The target was an NADP-dependent oxidoreductase domain-containing protein from leotiomyceta.

Target sequence, which may be one domain of the protein: MAPQPKSAVNVVFGAMTIGNGAEQSRVSDLGEAKQILDIFQSYGHNEVDTSRYYGSGSSEEYLGKLNWQERGIVMDTKFYPTVGRGMDKEQWTHRPEHLRENLQRSLKALNAKKVDMWYLHGPDRTTPLHRHPARSQ

Starting binder sequence: SRDRVRLREFDGEDRPLIEAVLEVVEEEFGDIERIEAEADEEEGRVTLFVEFDDGRVTIVVIDF

Predicted starting complex, target first:
Amino acid sequence: MAPQPKSAVNVVFGAMTIGNGAEQSRVSDLGEAKQILDIFQSYGHNEVDTSRYYGSGSSEEYLGKLNWQERGIVMDTKFYPTVGRGMDKEQWTHRPEHLRENLQRSLKALNAKKVDMWYLHGPDRTTPLHRHPARSQ
Amino acid sequence: SRDRVRLREFDGEDRPLIEAVLEVVEEEFGDIERIEAEADEEEGRVTLFVEFDDGRVTIVVIDF
């Protein structure tokens, strides 16, 4: 008998603290990470949010080791272009080769062929949106 | 208010990025059967609902 949800609201677990590669990686024991997912799912929740950048990539690696697909987890991950943002020395852009490389890195770390949601997060939001004259509203 | 459109109706300066993203997604996840897009101009966000020929759906979100 499957557990029933405790809430009608979809709750997403943020995996920034899962891993061993950053100061924020407070859950670095794989067994503890497993227990956290067990508890999260016992309340009927199944969506997890991670990123190339969480734990310097180790968040995705931990989730891969925890067999998220067999758990029925809905997996969200992210890629941030780094050019012009000063985030690290790798100069990632939105060029197709950079998109491909980072998606491949996520899939390898997650030990998966696909994810359920992919965010391209962090473009320059200070630039105003433009209306072309031919598309007046 | 958000609008859902077919991808070919999406028109803007961001189209080359959307096309590059979809090219990569198709290369990595498989043949795309259908794409629906939502644009949220207030948030600067495009959400792509990508259905593959095996029926699976991946959601791709681009924050501009």
């Amino acid at each position: 008998m499957a557990p029933q949800p405790k809430s009608a609201v979809n709750v997403v677990f943020g995996a920034m603290t899962i891993g061993n590669g950053a100061e924020q990686s407070r859950v670095s024991d794989l067994g503890e990470a497993k227990q956290i997912l067990d508890i999260f799912q016992s309340y009927g929740h199944n969506e997890v949010d991670t990123s190339r950048y969480y734990g310097s990539g180790s968040s995705e690696e931990y989730l891969g080791k925890l067999n998220w697909q067999e758990r029925g987890i809905v997996m969200d991950t992210k890629f941030y272009p780094t050019v012009g943002r000063g985030m690290d020395k790798e100069q990632w852009t939105h060029r197709p080769e950079h998109l491909r490389e980072n998606l491949q890195r996520s899939l390898k770390a997650l030990n998966a062929k696909k994810v359920d949601m992919w965010y391209l997060h962090g473009p320059d939001r200070t630039t105003p949106l433009h209306r072309h004259p031919a598309r007046s509203q | 208010s958000r609008d859902r459109v077919r991808l070919r109706e999406f028109d803007g300066e961001d189209r080359p990025l959307i096309e590059a993203v979809l090219e990569v997604v198709e290369e990595e996840f498989g043949d795309i059967e259908r794409i629906e897009a939502e644009a949220d101009e207030e948030e600067g966000r495009v959400t792509l609902f990508v259905e593959f020929d095996d029926g699976r759906v991946t959601i791709v979100v681009i924050d501009f």

All structures and binding outcomes described here were computed, and none was measured experimentally.

The first mutant carried E28D. In the starting design, which served as the reference, Glu28 of the binder's helix lay against the target's Leu103 and Gln104 and hydrogen-bonded to the latter. Put simply, E28D was predicted to make the binder hold the target far less tightly. The mutant could not be placed reliably, so its contacts were unknown. Aspartate keeps the charge but is one methylene shorter and less suited to a helix, so it may have failed to reach Gln104 or to cover Leu103.

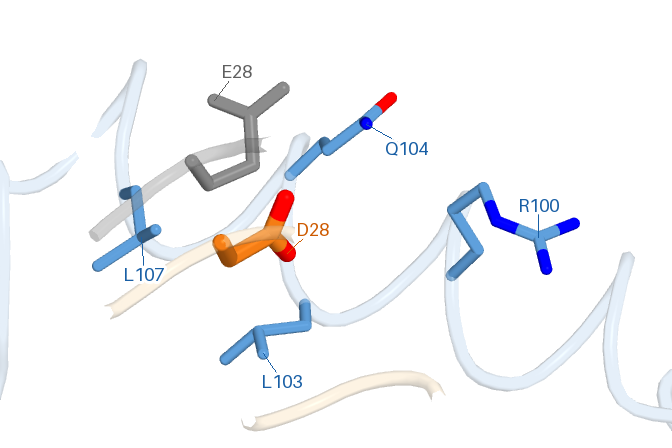
E28D near the target's Arg100, Leu103, Gln104 and Leu107, with the old side chain in gray, the new one in orange and target residues in blue. Here and below, any dashes link polar atoms that lie close in one sampled model; only those that persist from model to model count as bonds in the text.

A20Y replaced a small residue in the same binder helix that rested on the target's Pro96. In the prediction, this edit seemed to hurt binding. Tyr20 still met Pro96, but the binder changed position, and its Phe10 came against the target's Arg95. The aromatic ring probably needed more room than the original arrangement allowed.

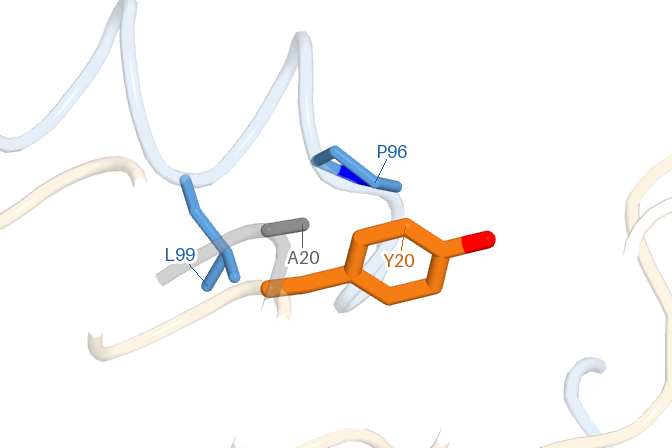
A20Y beside the target's Pro96 and Leu99.

F64R altered the binder's C-terminal residue, which only grazed the target's loop at Pro123, Asp124 and Arg125. Its computed effect on binding was negative. Arg64 kept a faint contact with Pro123, while the binder shifted and its Ile62 lost contact with the target's Leu120. A positive charge near the target's Arg125 may have been unwelcome.

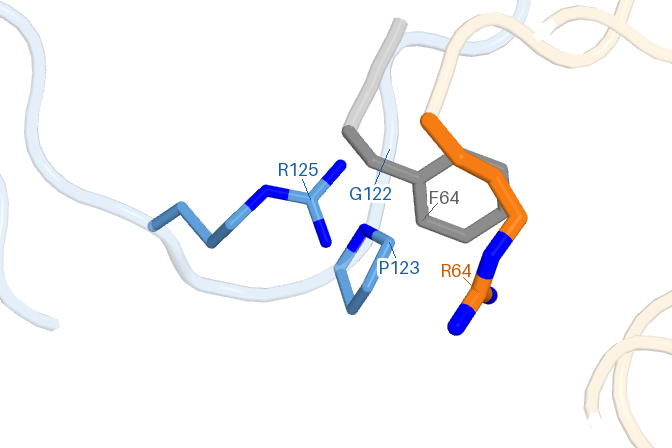
F64R with the target's Gly122, Pro123 and Arg125.

E13Q+E43D changed the binder's Glu13, in the helix, and Glu43, in a loop, neither of which touched the target consistently. The pair was predicted to make the binder stick less tightly. Gln13 remained without a stable partner, and Asp43 merely brushed the target's Arg125. These contacts did not explain the loss, and neither edit could be singled out.

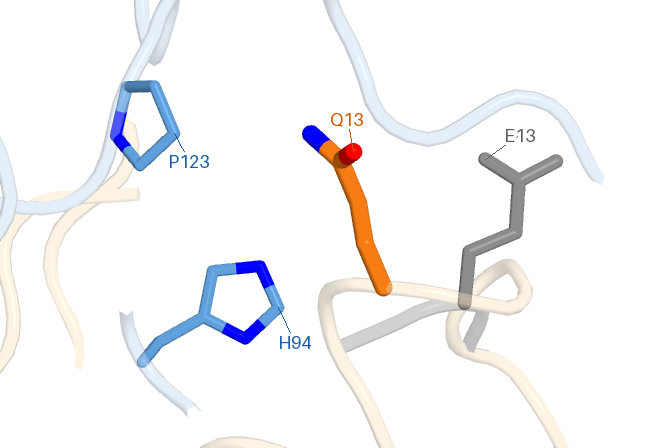
E13Q near the target's His94 and Pro123, with the old binder superimposed on the new pose.

V61W+I62L fell in the binder's third strand, which paired with a strand of the target. The binder's Val61 lay against the target's Met117 and Tyr119 and formed backbone hydrogen bonds with Trp118 and Leu120, while its neighbour Ile62 rested on that leucine. In the model, the edits seemed to hurt binding severely. No trustworthy arrangement of the complex emerged. Tryptophan may have crowded the pairing, and both edits removed β-branched residues, which favor strands, but their contributions could not be separated.

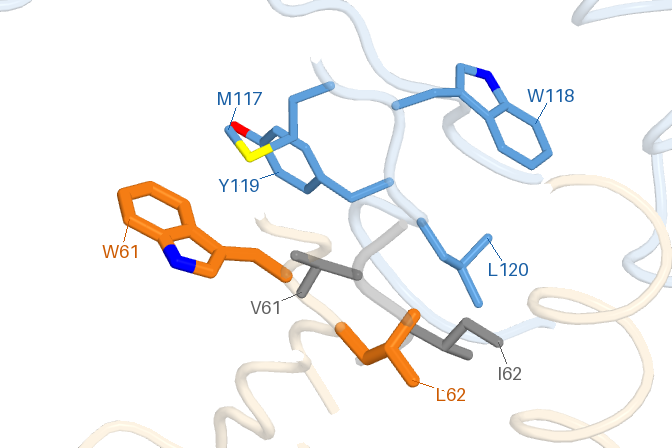
V61W+I62L along the target's Met117, Trp118, Tyr119 and Leu120.

P16R replaced a proline early in the binder's helix that had no persistent contact with the target. The predicted effect on binding was positive, and the mutant became the reference. Arg16 had no persistent contact either, so the interface offered no direct explanation. Proline lacks a backbone amide hydrogen, and its removal may have steadied the helix.

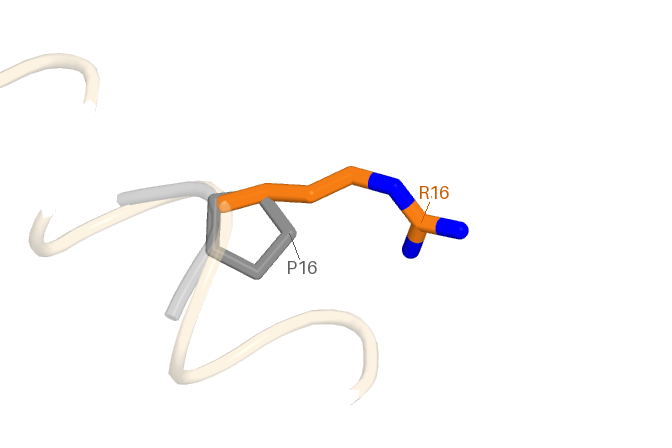
P16R, with no target residue close enough to be drawn.

A20V+E27I changed two residues of the binder's helix: Ala20, which rested on the target's Pro96, and Glu27, which formed a salt bridge with the target's Arg100. Together they were predicted to loosen the binder's hold greatly. Val20 stayed on Pro96 and Ile27 lay against Arg100, whose salt bridge passed to the binder's Glu28. Losing the original charge pair, crowding position 20 and putting two β-branched residues into a helix were all plausible causes, though none was isolated.

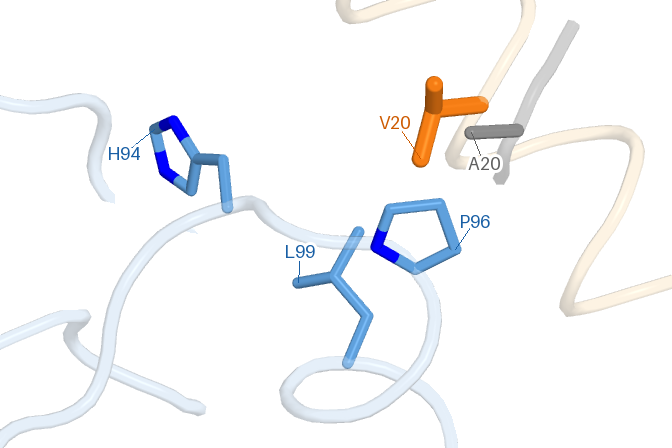
A20V, one edit of the pair, near the target's His94, Pro96 and Leu99.

R2K exchanged basic residues in the binder's N-terminal loop, where Arg2 made no lasting contact with the target. The edit seemed not to matter for predicted binding and was not kept. Lys2 likewise found no partner, consistent with a conservative change outside the interface.

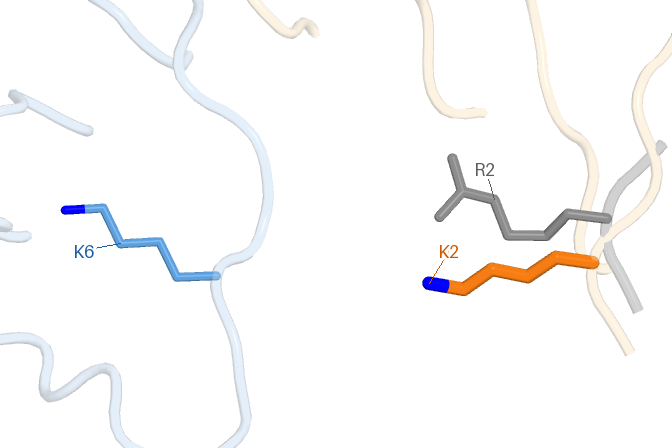
R2K with the target's Lys6.

D14E lengthened an acidic side chain in the binder's helix that had no regular target partner. Its modelled effect on binding was neutral, and the reference stood. Glu14 just reached the target's Pro128, Leu129 and His130, apparently too lightly to matter.

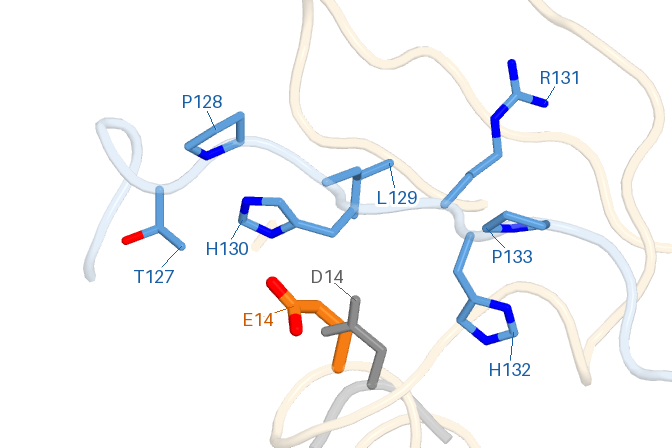
D14E beside the target's residues from Thr127 to Pro133.

V61T returned to the binder's Val61, which touched the target's Met117 and Tyr119 and hydrogen-bonded through its backbone to Trp118 and Leu120. Put simply, the mutant was expected to bind less tightly. Thr61 preserved the backbone bonds and the Tyr119 contact but lost Met117. Elsewhere, the binder's Asp14 gained a salt bridge with the target's Arg125, and the binder's Leu17 met the target's Leu120, without making up the difference. Since threonine resembles valine in shape but has a hydroxyl in place of a methyl, the result suggested a need for nonpolar surface here.

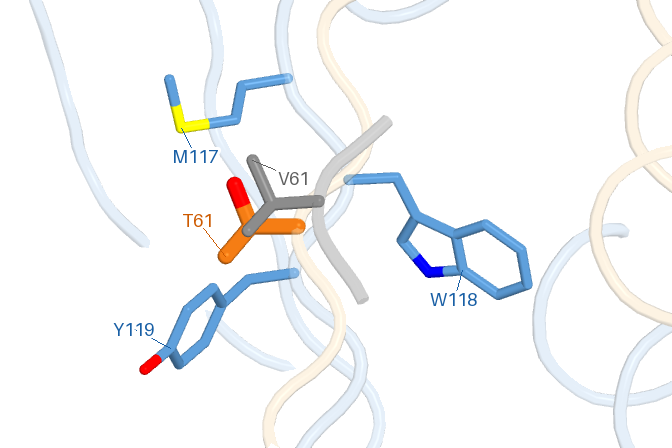
V61T against the target's Met117, Trp118 and Tyr119.

E9L replaced a glutamate in a binder loop that skimmed the target's His132, Arg135 and Ser136. This edit appeared to harm predicted binding. Leu9 made no stable contact, and the binder settled differently. The acid may have supplied a loose attraction to Arg135 that leucine could not.

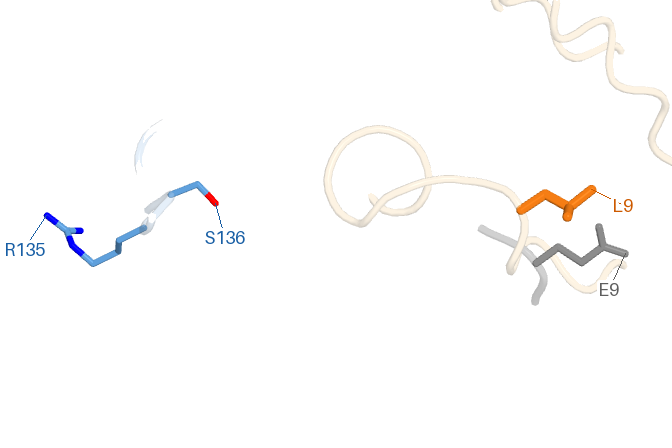
E9L near the target's Arg135 and Ser136.

F29E placed an acid in the binder's helix where Phe29 had nestled among the target's Leu103, Leu107, Lys113, Lys114 and Val115. The computed effect on binding was negative. Of those partners, Glu29 retained only Lys114, to which it also hydrogen-bonded through its backbone, and the binder's Asp14 formed a salt bridge with the target's Arg125. Despite the nearby lysines, this patch seemed to prefer a nonpolar side chain that could cover leucine.

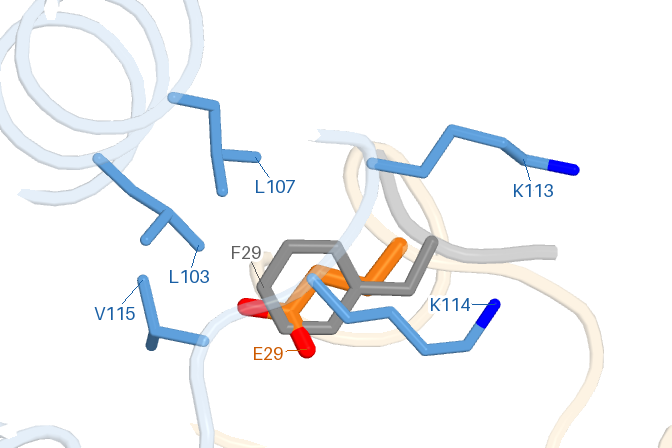
F29E among the target's Leu103, Leu107, Lys113, Lys114 and Val115.

D11Q altered a binder loop residue that lightly touched the target's His132. The mutant was predicted to hold the target much as before and was not carried forward. Gln11 lay more fully against His132 and formed a backbone hydrogen bond with the target's His130. Such peripheral contacts may have gained little over contact with water.

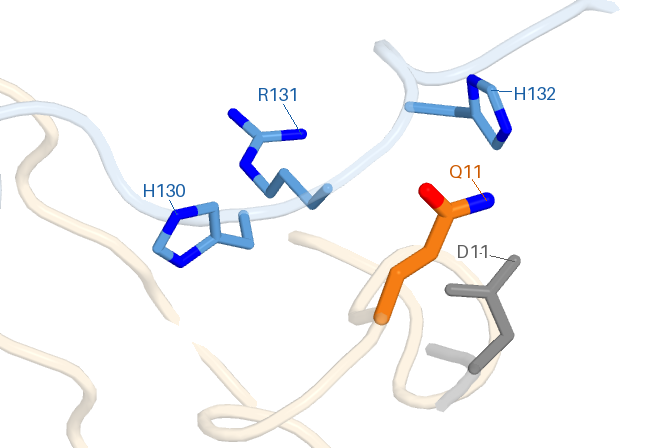
D11Q with the target's His130, Arg131 and His132.

R45K lay in the binder's second strand, where Arg45 made marginal contact with the target's Tyr119. It seemed to make no real difference to modelled binding, leaving the reference unchanged. Lys45 grazed the target's Leu129 instead, so the edit probably traded one weak contact for another at the same charge.

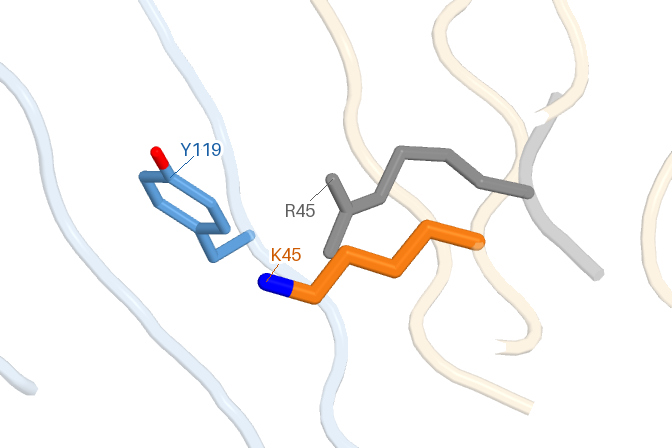
R45K near the target's Tyr119.

E13R+F29M combined two edits in the binder's helix. Glu13 had no consistent partner, whereas Phe29 touched the target's Leu103, Leu107, Lys113, Lys114 and Val115. The predicted effect on binding was positive, and this mutant became the reference, with P16R retained. Arg13 brushed the target's Pro123, while Met29 lay against Leu107 and Lys114 and hydrogen-bonded to the latter through its backbone. Unlike glutamate, which had made the same bond, methionine kept a nonpolar contact with Leu107. That may have helped, but the gain could not be assigned to either edit alone.

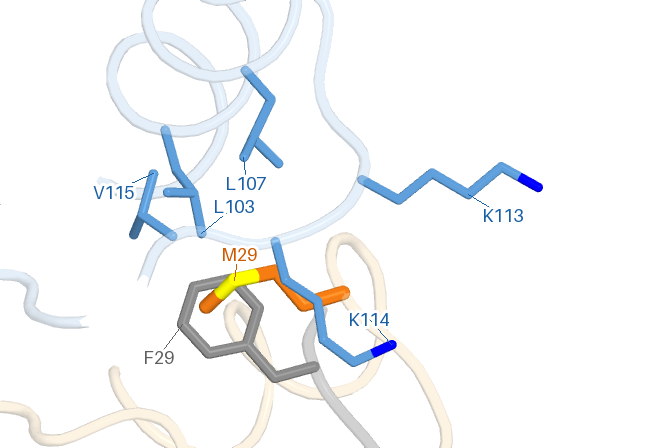
F29M, one edit of the pair, among the target's Leu103, Leu107, Lys113, Lys114 and Val115.

F64L revisited the binder's C-terminus, where Phe64 now made only glancing contact with the target's Gly122. Put simply, F64L was predicted to make the binder stick far more tightly, and the mutant became the reference. Leu64 hydrogen-bonded through its backbone to the target's Arg125. The binder's Arg13 now lay against Arg125 and bonded to the target's backbone at Asp124 and Thr127, although the binder's Asp63 lost a backbone-to-backbone bond with Gly122. Leucine, less bulky than phenylalanine and lacking arginine's charge, may have let this target loop settle against the binder.

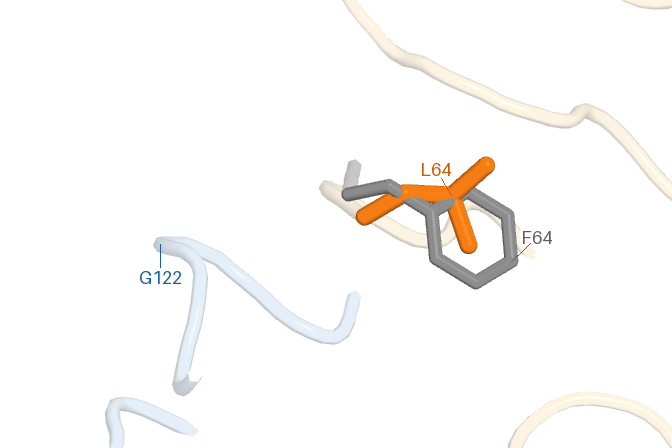
F64L beside the target's Gly122.

The best design overall was therefore P16R+E13R+F29M+F64L, which had a confidently modelled interface and was predicted to bind far better than the starting design.

Final binder sequence: SRDRVRLREFDGRDRRLIEAVLEVVEEEMGDIERIEAEADEEEGRVTLFVEFDDGRVTIVVIDL

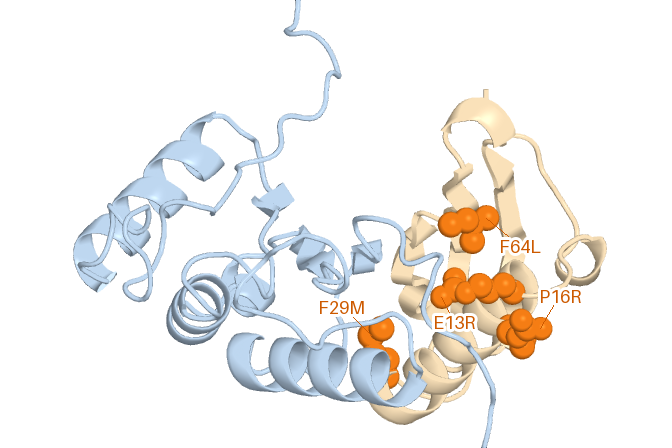
The whole final complex, with the target in pale blue, the binder in pale orange and the side chains that differ from the start as orange spheres.

Overall, the predictions favored a binder that paired its backbone with the target's Asp116, Trp118 and Leu120 through its own Ile59 and Val61, with Asp63 extending the pairing. A compact nonpolar side chain suited binder position 61, over the target's Met117 and Tyr119. Against the target's helix, they favored a small residue at binder position 20 facing Pro96, and glutamates at 27 and 28 reaching Arg100 and Gln104. Position 29 suited a nonpolar residue beside the target's Leu107. The binder's Val24 and Val25 supplied further nonpolar contact, with the target's helix and Trp118 respectively, but were never varied.

At the edge of the site, the predictions favored leucine at binder position 64 and arginine rather than proline at 16. In the final model, the binder's Arg13 and Arg16 both bonded to the target's backbone between Asp124 and Leu129, although Arg13 was never tested alone. The changes to avoid, by the same predictions, were bulk at binder position 20, a shorter acid at 28, an acid at 29, a polar residue at 61, a positive charge at 64 and leucine in place of the acid at 9.